The target is an MD-2-related lipid-recognition domain-containing protein from a viral metagenome, and the sequence used here may be a single domain of it.

Target sequence: MNILLILAAYLVDASVTDCSNGASLFKLSSMKFSPDPPVRGQNSTLSLSMNVPSVITGGTAKYSATYNFIPLAPTTEDLCGVVPSGCPIPVGELDTISTYPMDGSLRGSLTFQIEWKDLQDQQLLCVNVKTRL

Starting binder sequence: GMSFEEFVFYLAKEVAGIDEEEFKKLYKIADKDALQKLYDEVKSGNFDVDEVVEEYAEQMGNDPEVIEQFKAALEKYKEMQ

Computed backbone of the complex, before any changes:
Amino acid sequence: MNILLILAAYLVDASVTDCSNGASLFKLSSMKFSPDPPVRGQNSTLSLSMNVPSVITGGTAKYSATYNFIPLAPTTEDLCGVVPSGCPIPVGELDTISTYPMDGSLRGSLTFQIEWKDLQDQQLLCVNVKTRL
Amino acid sequence: GMSFEEFVFYLAKEVAGIDEEEFKKLYKIADKDALQKLYDEVKSGNFDVDEVVEEYAEQMGNDPEVIEQFKAALEKYKEMQ
């Protein structure tokens, strides 16, 4: 069997994309989803690094997902609870790690989106994860 | 014709092979407003399959395998009308 799959391992970042189209206030410098592909029954992590250009006093984190073709009801959390500093979010570099359980019964396509907005509904971040289980 | 819930189960089964037991769990957390919009577009049988597929491709992550299965499921549904 050919070992060209070793080169494919360096393309893990291809399943994680910035969905802001340049509109997000925070500027992503890295995105990593691991393991990719996910291992059923193991947690997956999303690691993000970004630059925060101005202080953010609050906002929301919205999570959307599609399992195969079926859109799942989105959920919204307080942004201040998902960032390590809480609010206010200071200017500078921000690193986050999020954990996602991958149920052992999952099969097929999983796409999820994370969108952060401030209190004025300005987009701060948009990340899309596309994977298969 | 199919009711809304029957339609969603039909698609879950045809596109993803989801059985009834798993579907009942999935349906509780599904975005029913989004699925209702799709159902309203197709329930009469008077729709263009390619146009509907194009409308929903981004929601399916532009995944060719899922899109082909979704397209096939809609074609079959339309013929059953």
């Amino acid at each position: 069997m050919n070992i060209l799959l070793i080169l494919a391992a360096y393309l893990v970042d291809a399943s994680v994309t910035d969905c802001s189209n340049g509109a997000s206030l925070f500027k992503l410098s890295s995105m990593k989803f691991s393991p990719d592909p996910p291992v059923r029954g193991q947690n997956s992590t999303l690691s993000l690094s970004m630059n925060v250009p101005s202080v953010i006093t609050g906002g929301t984190a919205k999570y959307s997902a599609t399992y195969n073709f079926i859109p799942l009801a989105p959920t919204t959390e307080d942004l201040c609870g998902v960032v390590p500093s809480g609010c206010p979010i200071p200017v500078g570099e921000l690193d986050t790690i999020s954990t996602y359980p991958m149920d052992g019964s999952l099969r097929g396509s999983l796409t999820f989106q994370i969108e952060w907005k401030d209190l004025q509904d300005q987009q701060l971040l948009c990340v899309n994860v596309k994977t298969r289980l | 014709g199919m009711s809304f819930e029957e339609f969603v189960f039909y698609l879950a089964k045809e596109v993803a092979g989801i059985d009834e037991e798993e579907f009942k769990k999935l349906y509780k957390i599904a975005d029913k407003d989004a699925l209702q919009k799709l159902y309203d577009e197709v329930k009469s049988g008077n729709f263009d399959v390619d146009e509907v597929v194009e409308e929903y491709a981004e929601q399916m992550g532009n995944d060719p395998e899922v899109i082909e299965q979704f397209k096939a499921a809609l074609e079959k549904y339309k013929e059953m009308q």

The site centered on a target loop running from N68 to P74, flanked by the strand residues T66, Y67, S109, T111, K130 and R132 and the loop residues D103, S105 and L106. The binder was a helical minibinder of 81 residues. All structures and outcomes here were computed, and no affinity was measured.

At the start, binder L11, V15, M60, V66 and F70 surrounded target F69. Binder I29 and D31 made backbone hydrogen bonds with target A73 and P71, respectively, and binder D63 and E65 formed salt bridges with target R132. Each mutant carried substitutions in the binder and was compared with the working design, the best one up to that point.

The first mutant was E22->D + D63->N. E22, in helix 2, only grazed target S105, while D63, in the loop before helix 5, paired with target R132. The mutant was inferior by the score. D22 still grazed S105, but N63 made only faint contact with target S109 and R132. An amide cannot replace the charge of a carboxylate, so the lost salt bridge was the likelier cause, although neither substitution was tested alone.

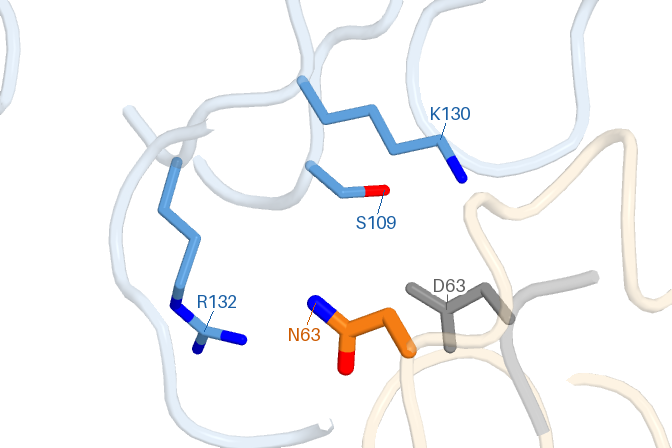
D63->N near target S109, K130 and R132, with the old side chain gray, the new one orange and target residues blue, as in all close-ups. The close-ups each come from a single predicted structure, whose polar contacts are dashed; the text follows the consensus of the predictions, so the two can differ.

In L26->A + V66->D, the helix 2 leucine had rested against target Y67 and I70, and the helix 5 valine against target F69. The pair was predicted to be neutral. D66 stayed against F69 and added salt bridges to target K130 and R132, while A26 kept only Y67. Binder A12 and F23 picked up target I70, but binder L11, D31 and A34 each lost a nonpolar contact. The new charge pairing may have offset poorer packing. The starting binder remained the working design.

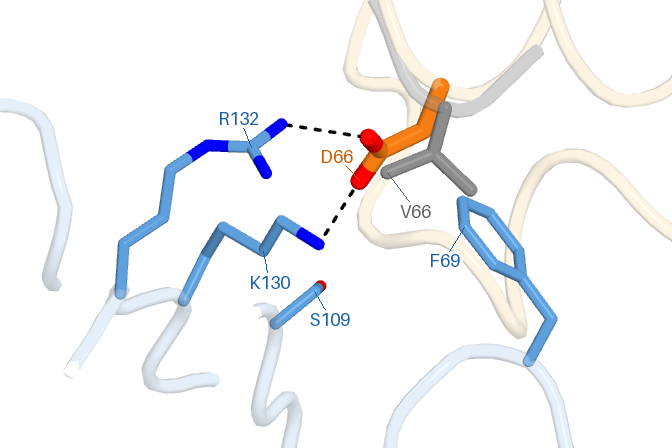
V66->D with target F69, S109, K130 and R132, the old binder laid onto the new pose.

A30->M + D31->G altered the loop after helix 2. A30 lightly brushed target residues I70 to A73, and D31 lay against target P71 and L72 alongside its backbone hydrogen bond. This mutant came out behind in the prediction. M30 reached I70, whereas G31 kept the hydrogen bond but lost the packing. Glycine may have loosened the loop, or methionine may have crowded it.

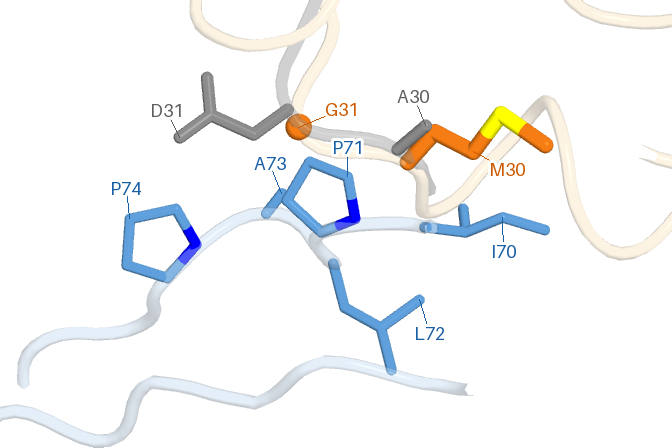
D31->G and A30->M beside target I70, P71, L72, A73 and P74.

Next came L11->M + L38->F. L11, in helix 1, touched target F69, and L38, in helix 3, had no steady contact with the target. The combination was predicted to be advantageous and became the working design. Both M11 and F38 met F69. A flexible methionine and an added aromatic ring plausibly enclosed the target's phenyl group more fully, though their contributions could not be separated.

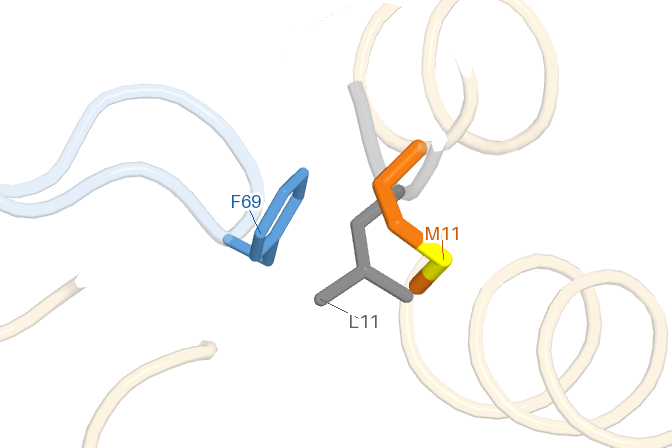
L11->M next to target F69.

In D31->L + Q59->W, the aspartate had contacted target P71 and L72. Q59, in helix 4, had touched P71 and hydrogen-bonded to the backbone of target F69. The substitutions were predicted to be tolerated, without gain, and were not kept. L31 preserved the backbone bond and extended to target A73, and W59 lay against F69 and P71 without the glutamine's hydrogen bond. Added nonpolar contact may simply have balanced the polar loss.

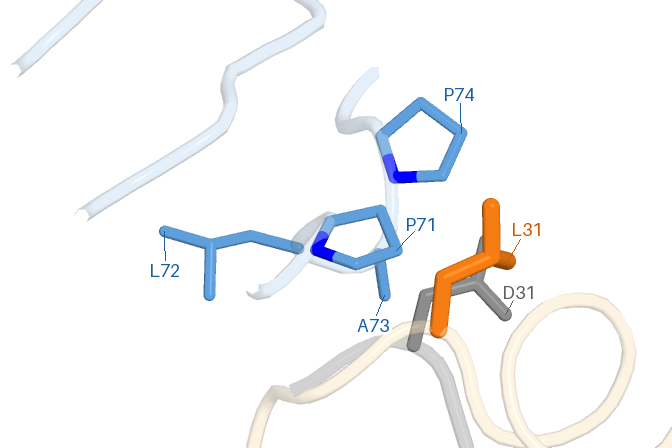
D31->L beside target P71, L72, A73 and P74.

The single substitution A16->M lengthened a helix 1 side chain that had touched only target N68. It was predicted to stabilize the complex and was carried forward. M16 stretched along target Y67, N68, F69 and I70. Elsewhere, binder D63 gained contact with target S109, binder E22 lost a hydrogen bond to Y67, and binder Q59 drew away from target P71. The long, pliable side chain probably filled space against the loop that alanine had left empty.

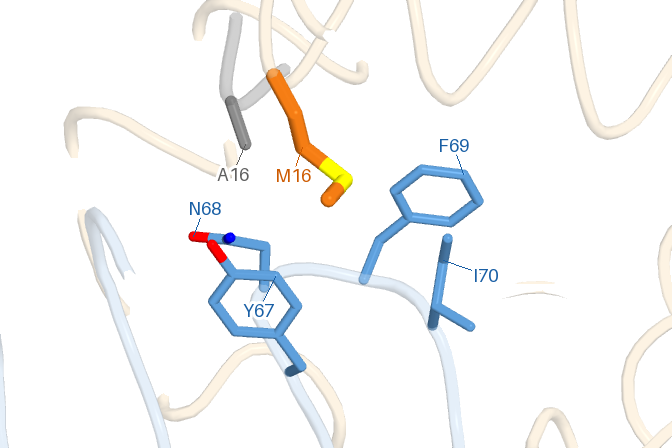
A16->M with target Y67, N68, F69 and I70.

A30->N + Q59->Y replaced the lightly contacting loop alanine and the glutamine, which now touched target T66 and still bonded to the target F69 backbone. The mutant was far inferior by the score. N30 made the same faint contacts as alanine, and Y59 met target T66 and P71 but lost the hydrogen bond. Binder L26 also lost target I70, and binder D31 lost target L72. Since tryptophan at 59 had been tolerated in another pairing, suspicion fell more on position 30, without proof.

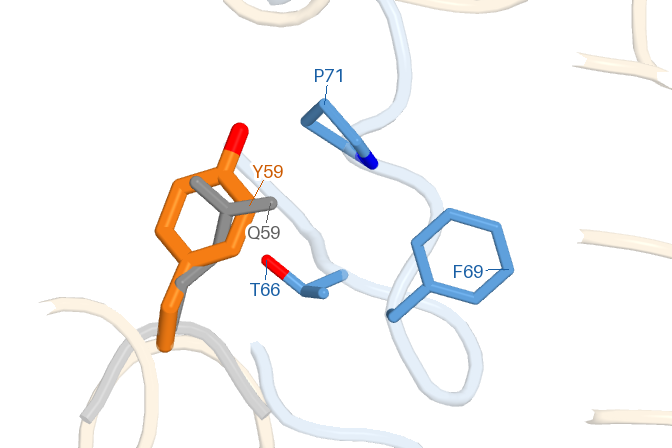
Q59->Y among target T66, F69 and P71.

E65->A + F70->I changed two residues of helix 5, one salt-bridged to target R132 and the other set against target F69. The pair was predicted to be deleterious. A65 had no lasting target contact, while I70 of the binder still touched F69. Binder Q59, D63 and V66 also lost contacts. Either the missing charge or the smaller, nonaromatic neighbor for F69 could have been responsible.

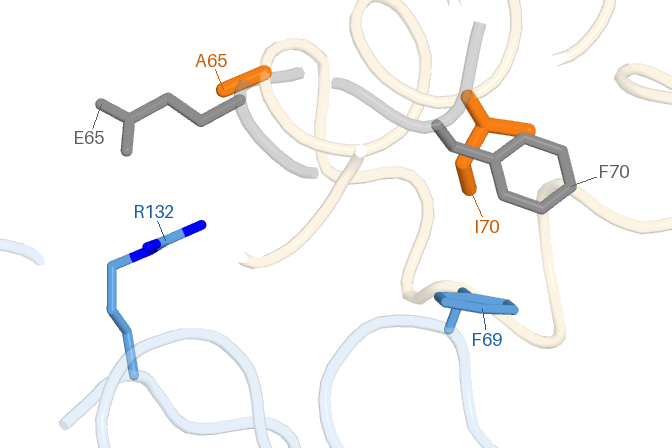
F70->I and E65->A with target F69 and R132.

A30->K was tested alone, at the position that skimmed target I70, P71, L72 and A73. It was predicted to be severely damaging, and the binder could no longer be placed with confidence. No new contacts could therefore be read. Methionine and asparagine here had also appeared in mutants that fell behind, which suggested that this spot beside the nonpolar target loop needs a small residue.

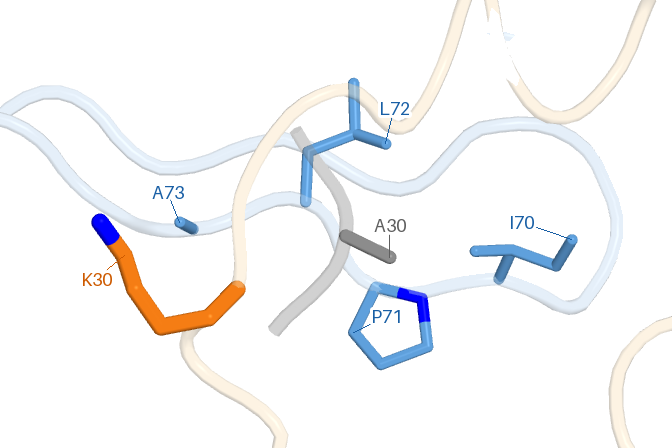
A30->K near target I70, P71, L72 and A73, the mutant laid onto the earlier design's pose.

In L26->H + M60->I, the leucine had lain against target Y67 and I70, and the helix 4 methionine against target F69. This mutant came out far behind in the prediction, with no reliable binding arrangement. Histidine is more polar than leucine, and isoleucine branches close to the backbone. Either might have disturbed the fit, but there were no dependable contacts to decide between them.

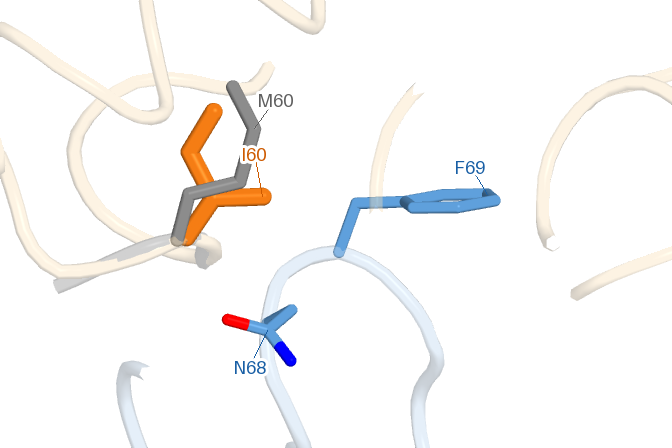
M60->I near target N68 and F69, the mutant laid onto the earlier design's pose.

V8->L + L26->Y combined a helix 1 valine that had no steady target contact with the same leucine beside target Y67 and I70. The mutant was superior by the score and became the working design. L8 just reached target F69, and Y26 met Y67 but not I70. Binder A12 gained contact with F69, while binder Q59 lost its hydrogen bond to that residue's backbone. Aromatic contact with Y67 or a snugger enclosure of F69 may have helped, but neither was isolated.

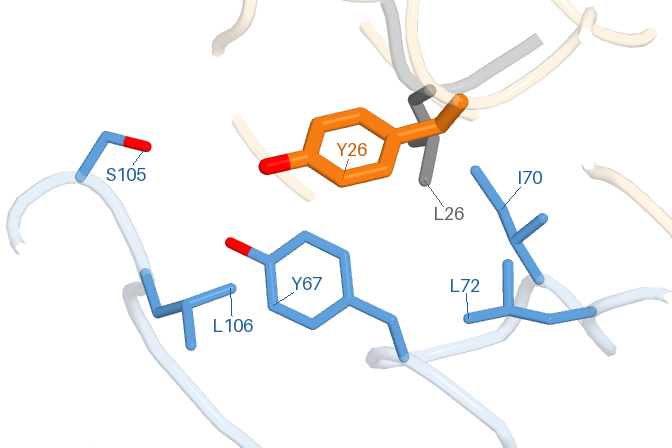
L26->Y with target Y67, I70, L72, S105 and L106.

Y56->F removed a hydroxyl from a helix 4 residue with no steady target contact. It was predicted to be neutral and was not retained. F56 likewise stayed clear of the target, so the hydroxyl apparently mattered little to the interface.

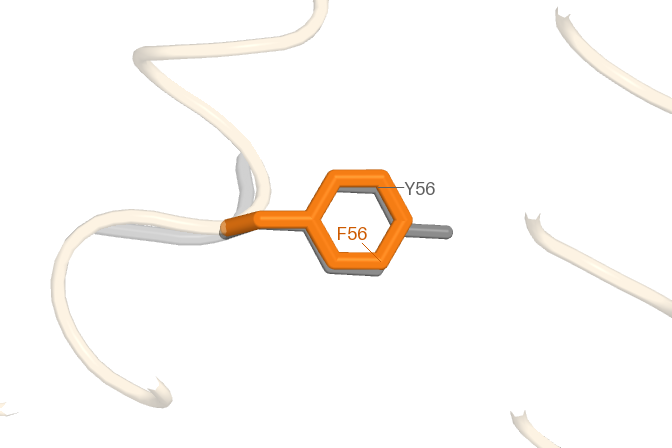
Y56->F, with no target residue close enough to be drawn.

F4->L + Y56->F added a helix 1 substitution, also at a position without target contact. The score was essentially unchanged, and the working design stood. Neither new side chain engaged the target.

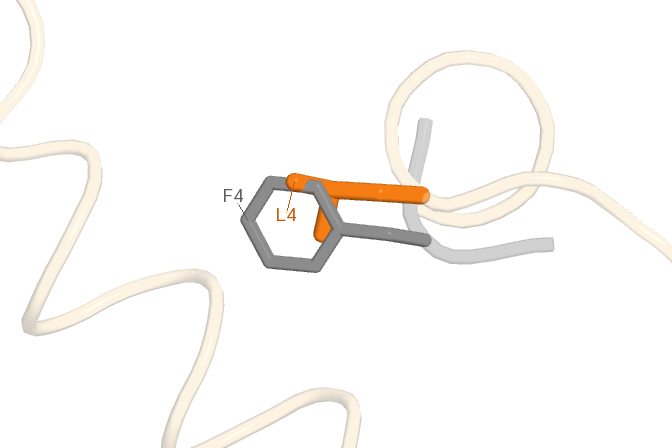
F4->L, with no target residue near enough to show.

In F4->L + E21->D, the second substitution shortened an acidic helix 2 residue that likewise had no regular partner on the target. The mutant came out level in the prediction and was set aside. Both positions stayed off the interface, and the charge was conserved.

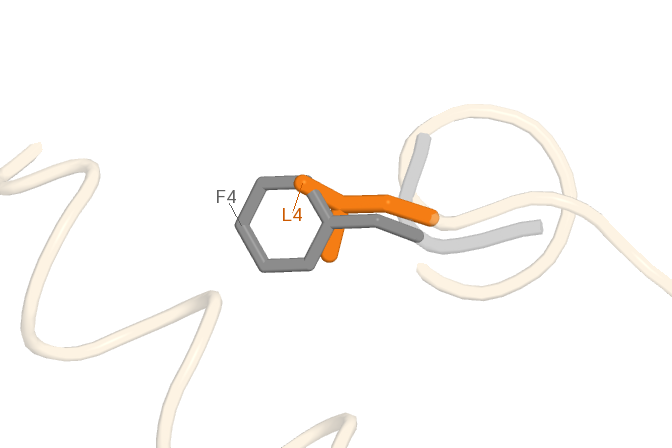
F4->L, with no target residue within drawing range.

K43->Q + M80->L changed a loop lysine and a methionine at the end of helix 5, neither in steady contact with the target. The pair was predicted to be tolerated but brought no gain and was not kept. The new residues made no contacts either. A hydrogen bond appeared between binder K25 and target S105, to no evident effect.

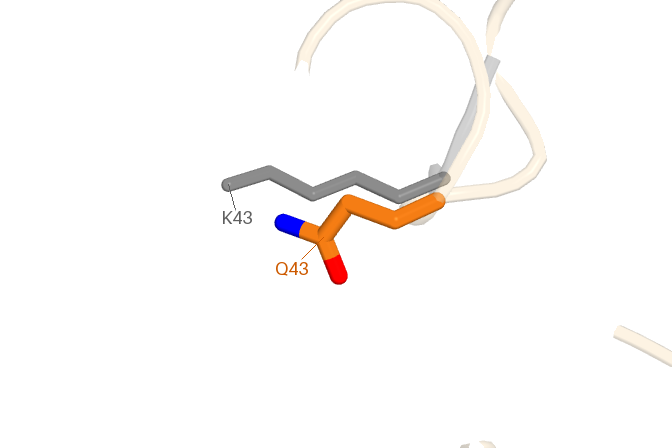
K43->Q, with no target residue close enough to be drawn.

Y56->F + M80->L recombined two of these substitutions at noncontacting positions. It was predicted to be neutral, leaving the working design in place. The bond from binder K25 to target S105 appeared again, while F56 and L80 stayed out of the interface.

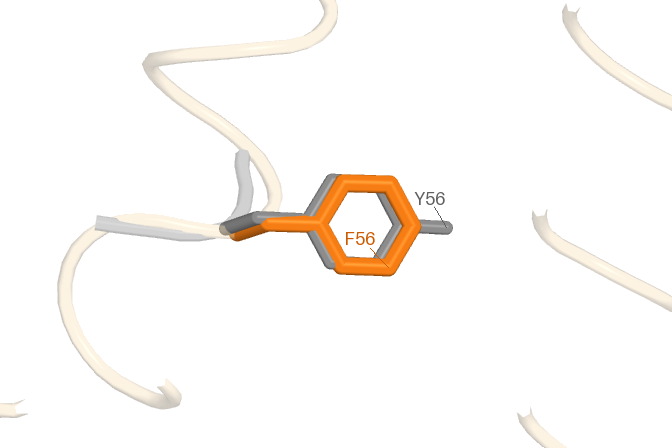
Y56->F, with no target residue near enough to show.

D31->N + M60->A returned to the interface. D31 touched and backbone-bonded to target P71, and M60 lay against target F69 while making a backbone hydrogen bond to target S109. The mutant was predicted to destabilize the complex. N31 kept its P71 contacts and added target L72, but A60 only grazed target N68 and S109. New polar links from binder K25 to target D103 and S105, and from binder Q59 to the F69 backbone, did not compensate. Removing methionine from beside F69 was the more plausible cause.

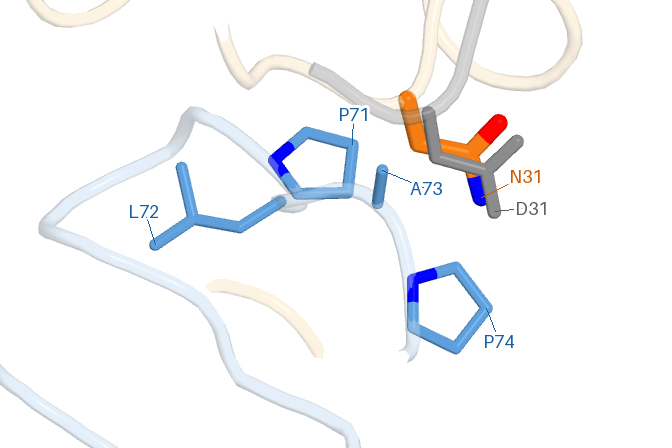
D31->N beside target P71, L72, A73 and P74.

S3->D + F9->K placed charges near the binder's amino terminus, in a loop and in helix 1, where neither old residue had steady target contact. The mutant was comparable by the score and was not adopted. Neither charge found a partner on the target.

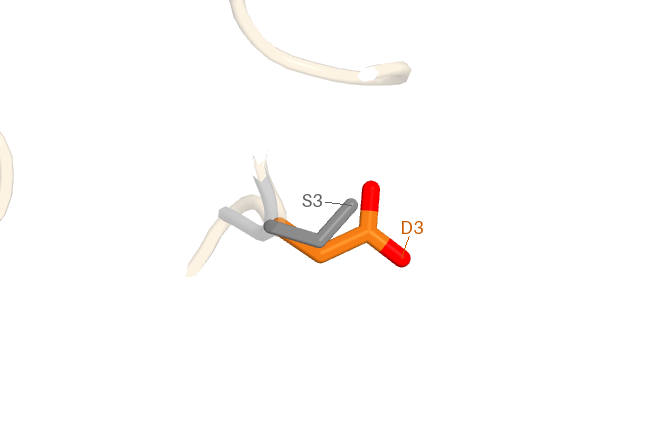
S3->D, with no target residue within drawing range.

In D31->M + Q59->T, the aspartate had been touching and backbone-bonded to target P71, and the glutamine had been resting against target T66. The pair was predicted to be strongly deleterious, and no trustworthy model of the complex emerged. Leucine and tryptophan had been tolerated at these positions in an earlier working design, so loss of the original side chains seemed an insufficient explanation. Threonine's poor fit to helices may have contributed, but the cause remained unresolved.

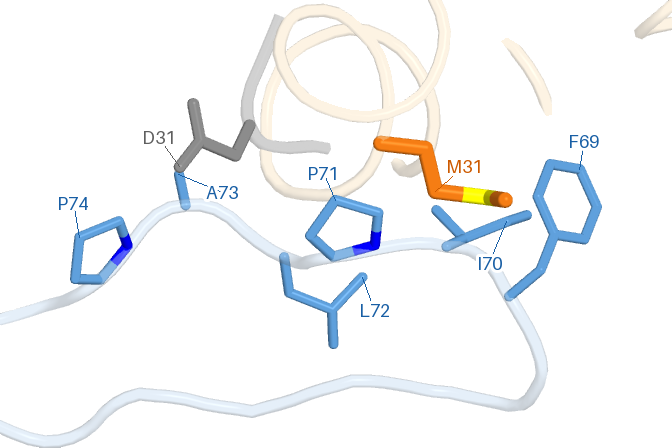
D31->M near target F69, I70, P71, L72, A73 and P74, the mutant laid onto the earlier design's pose.

The best design overall carried V8->L + L11->M + A16->M + L26->Y + L38->F. It was far superior to the starting binder by the score, and its interface was predicted with confidence.

Final binder sequence: GMSFEEFLFYMAKEVMGIDEEEFKKYYKIADKDALQKFYDEVKSGNFDVDEVVEEYAEQMGNDPEVIEQFKAALEKYKEMQ

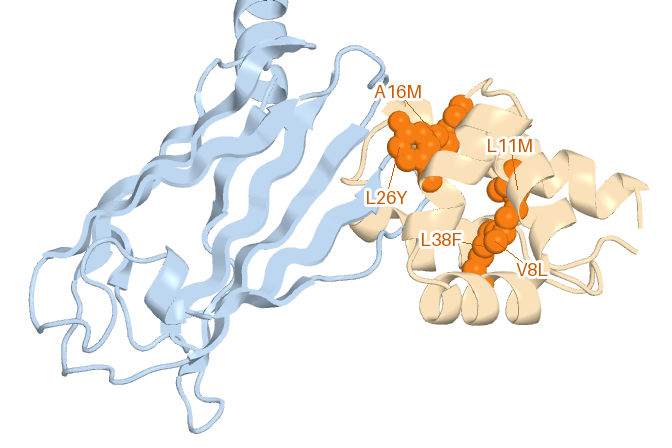
The whole final complex, with the target pale blue, the binder pale orange and the side chains that differ from the start as orange spheres.

The predictions favored, above all, a nonpolar enclosure for target F69, supplied by binder M11, A12, V15, M16, M60 and F70. Methionine at 16, spanning target Y67 to I70, was the only substitution predicted to be beneficial on its own. L8 and F38 arrived in favored pairs, although neither kept firm target contact in the final model. The models also favored tyrosine at binder 26 against target Y67, again as part of a pair. They retained backbone hydrogen bonds from binder 29 and 31 to target A73 and P71, nonpolar contact from binder I29, A34 and L35 with target P71 and L72, and acidic residues at binder 63 and 65 facing target R132.

The predictions argued most directly against lysine at binder 30, where alanine was never bettered. With the caution due to paired substitutions, they also argued against removing the charge at 63 or 65 and against replacing M60 or F70 with alanine or isoleucine as tested. Substitutions confined to positions away from the target left the predicted binding about where it was.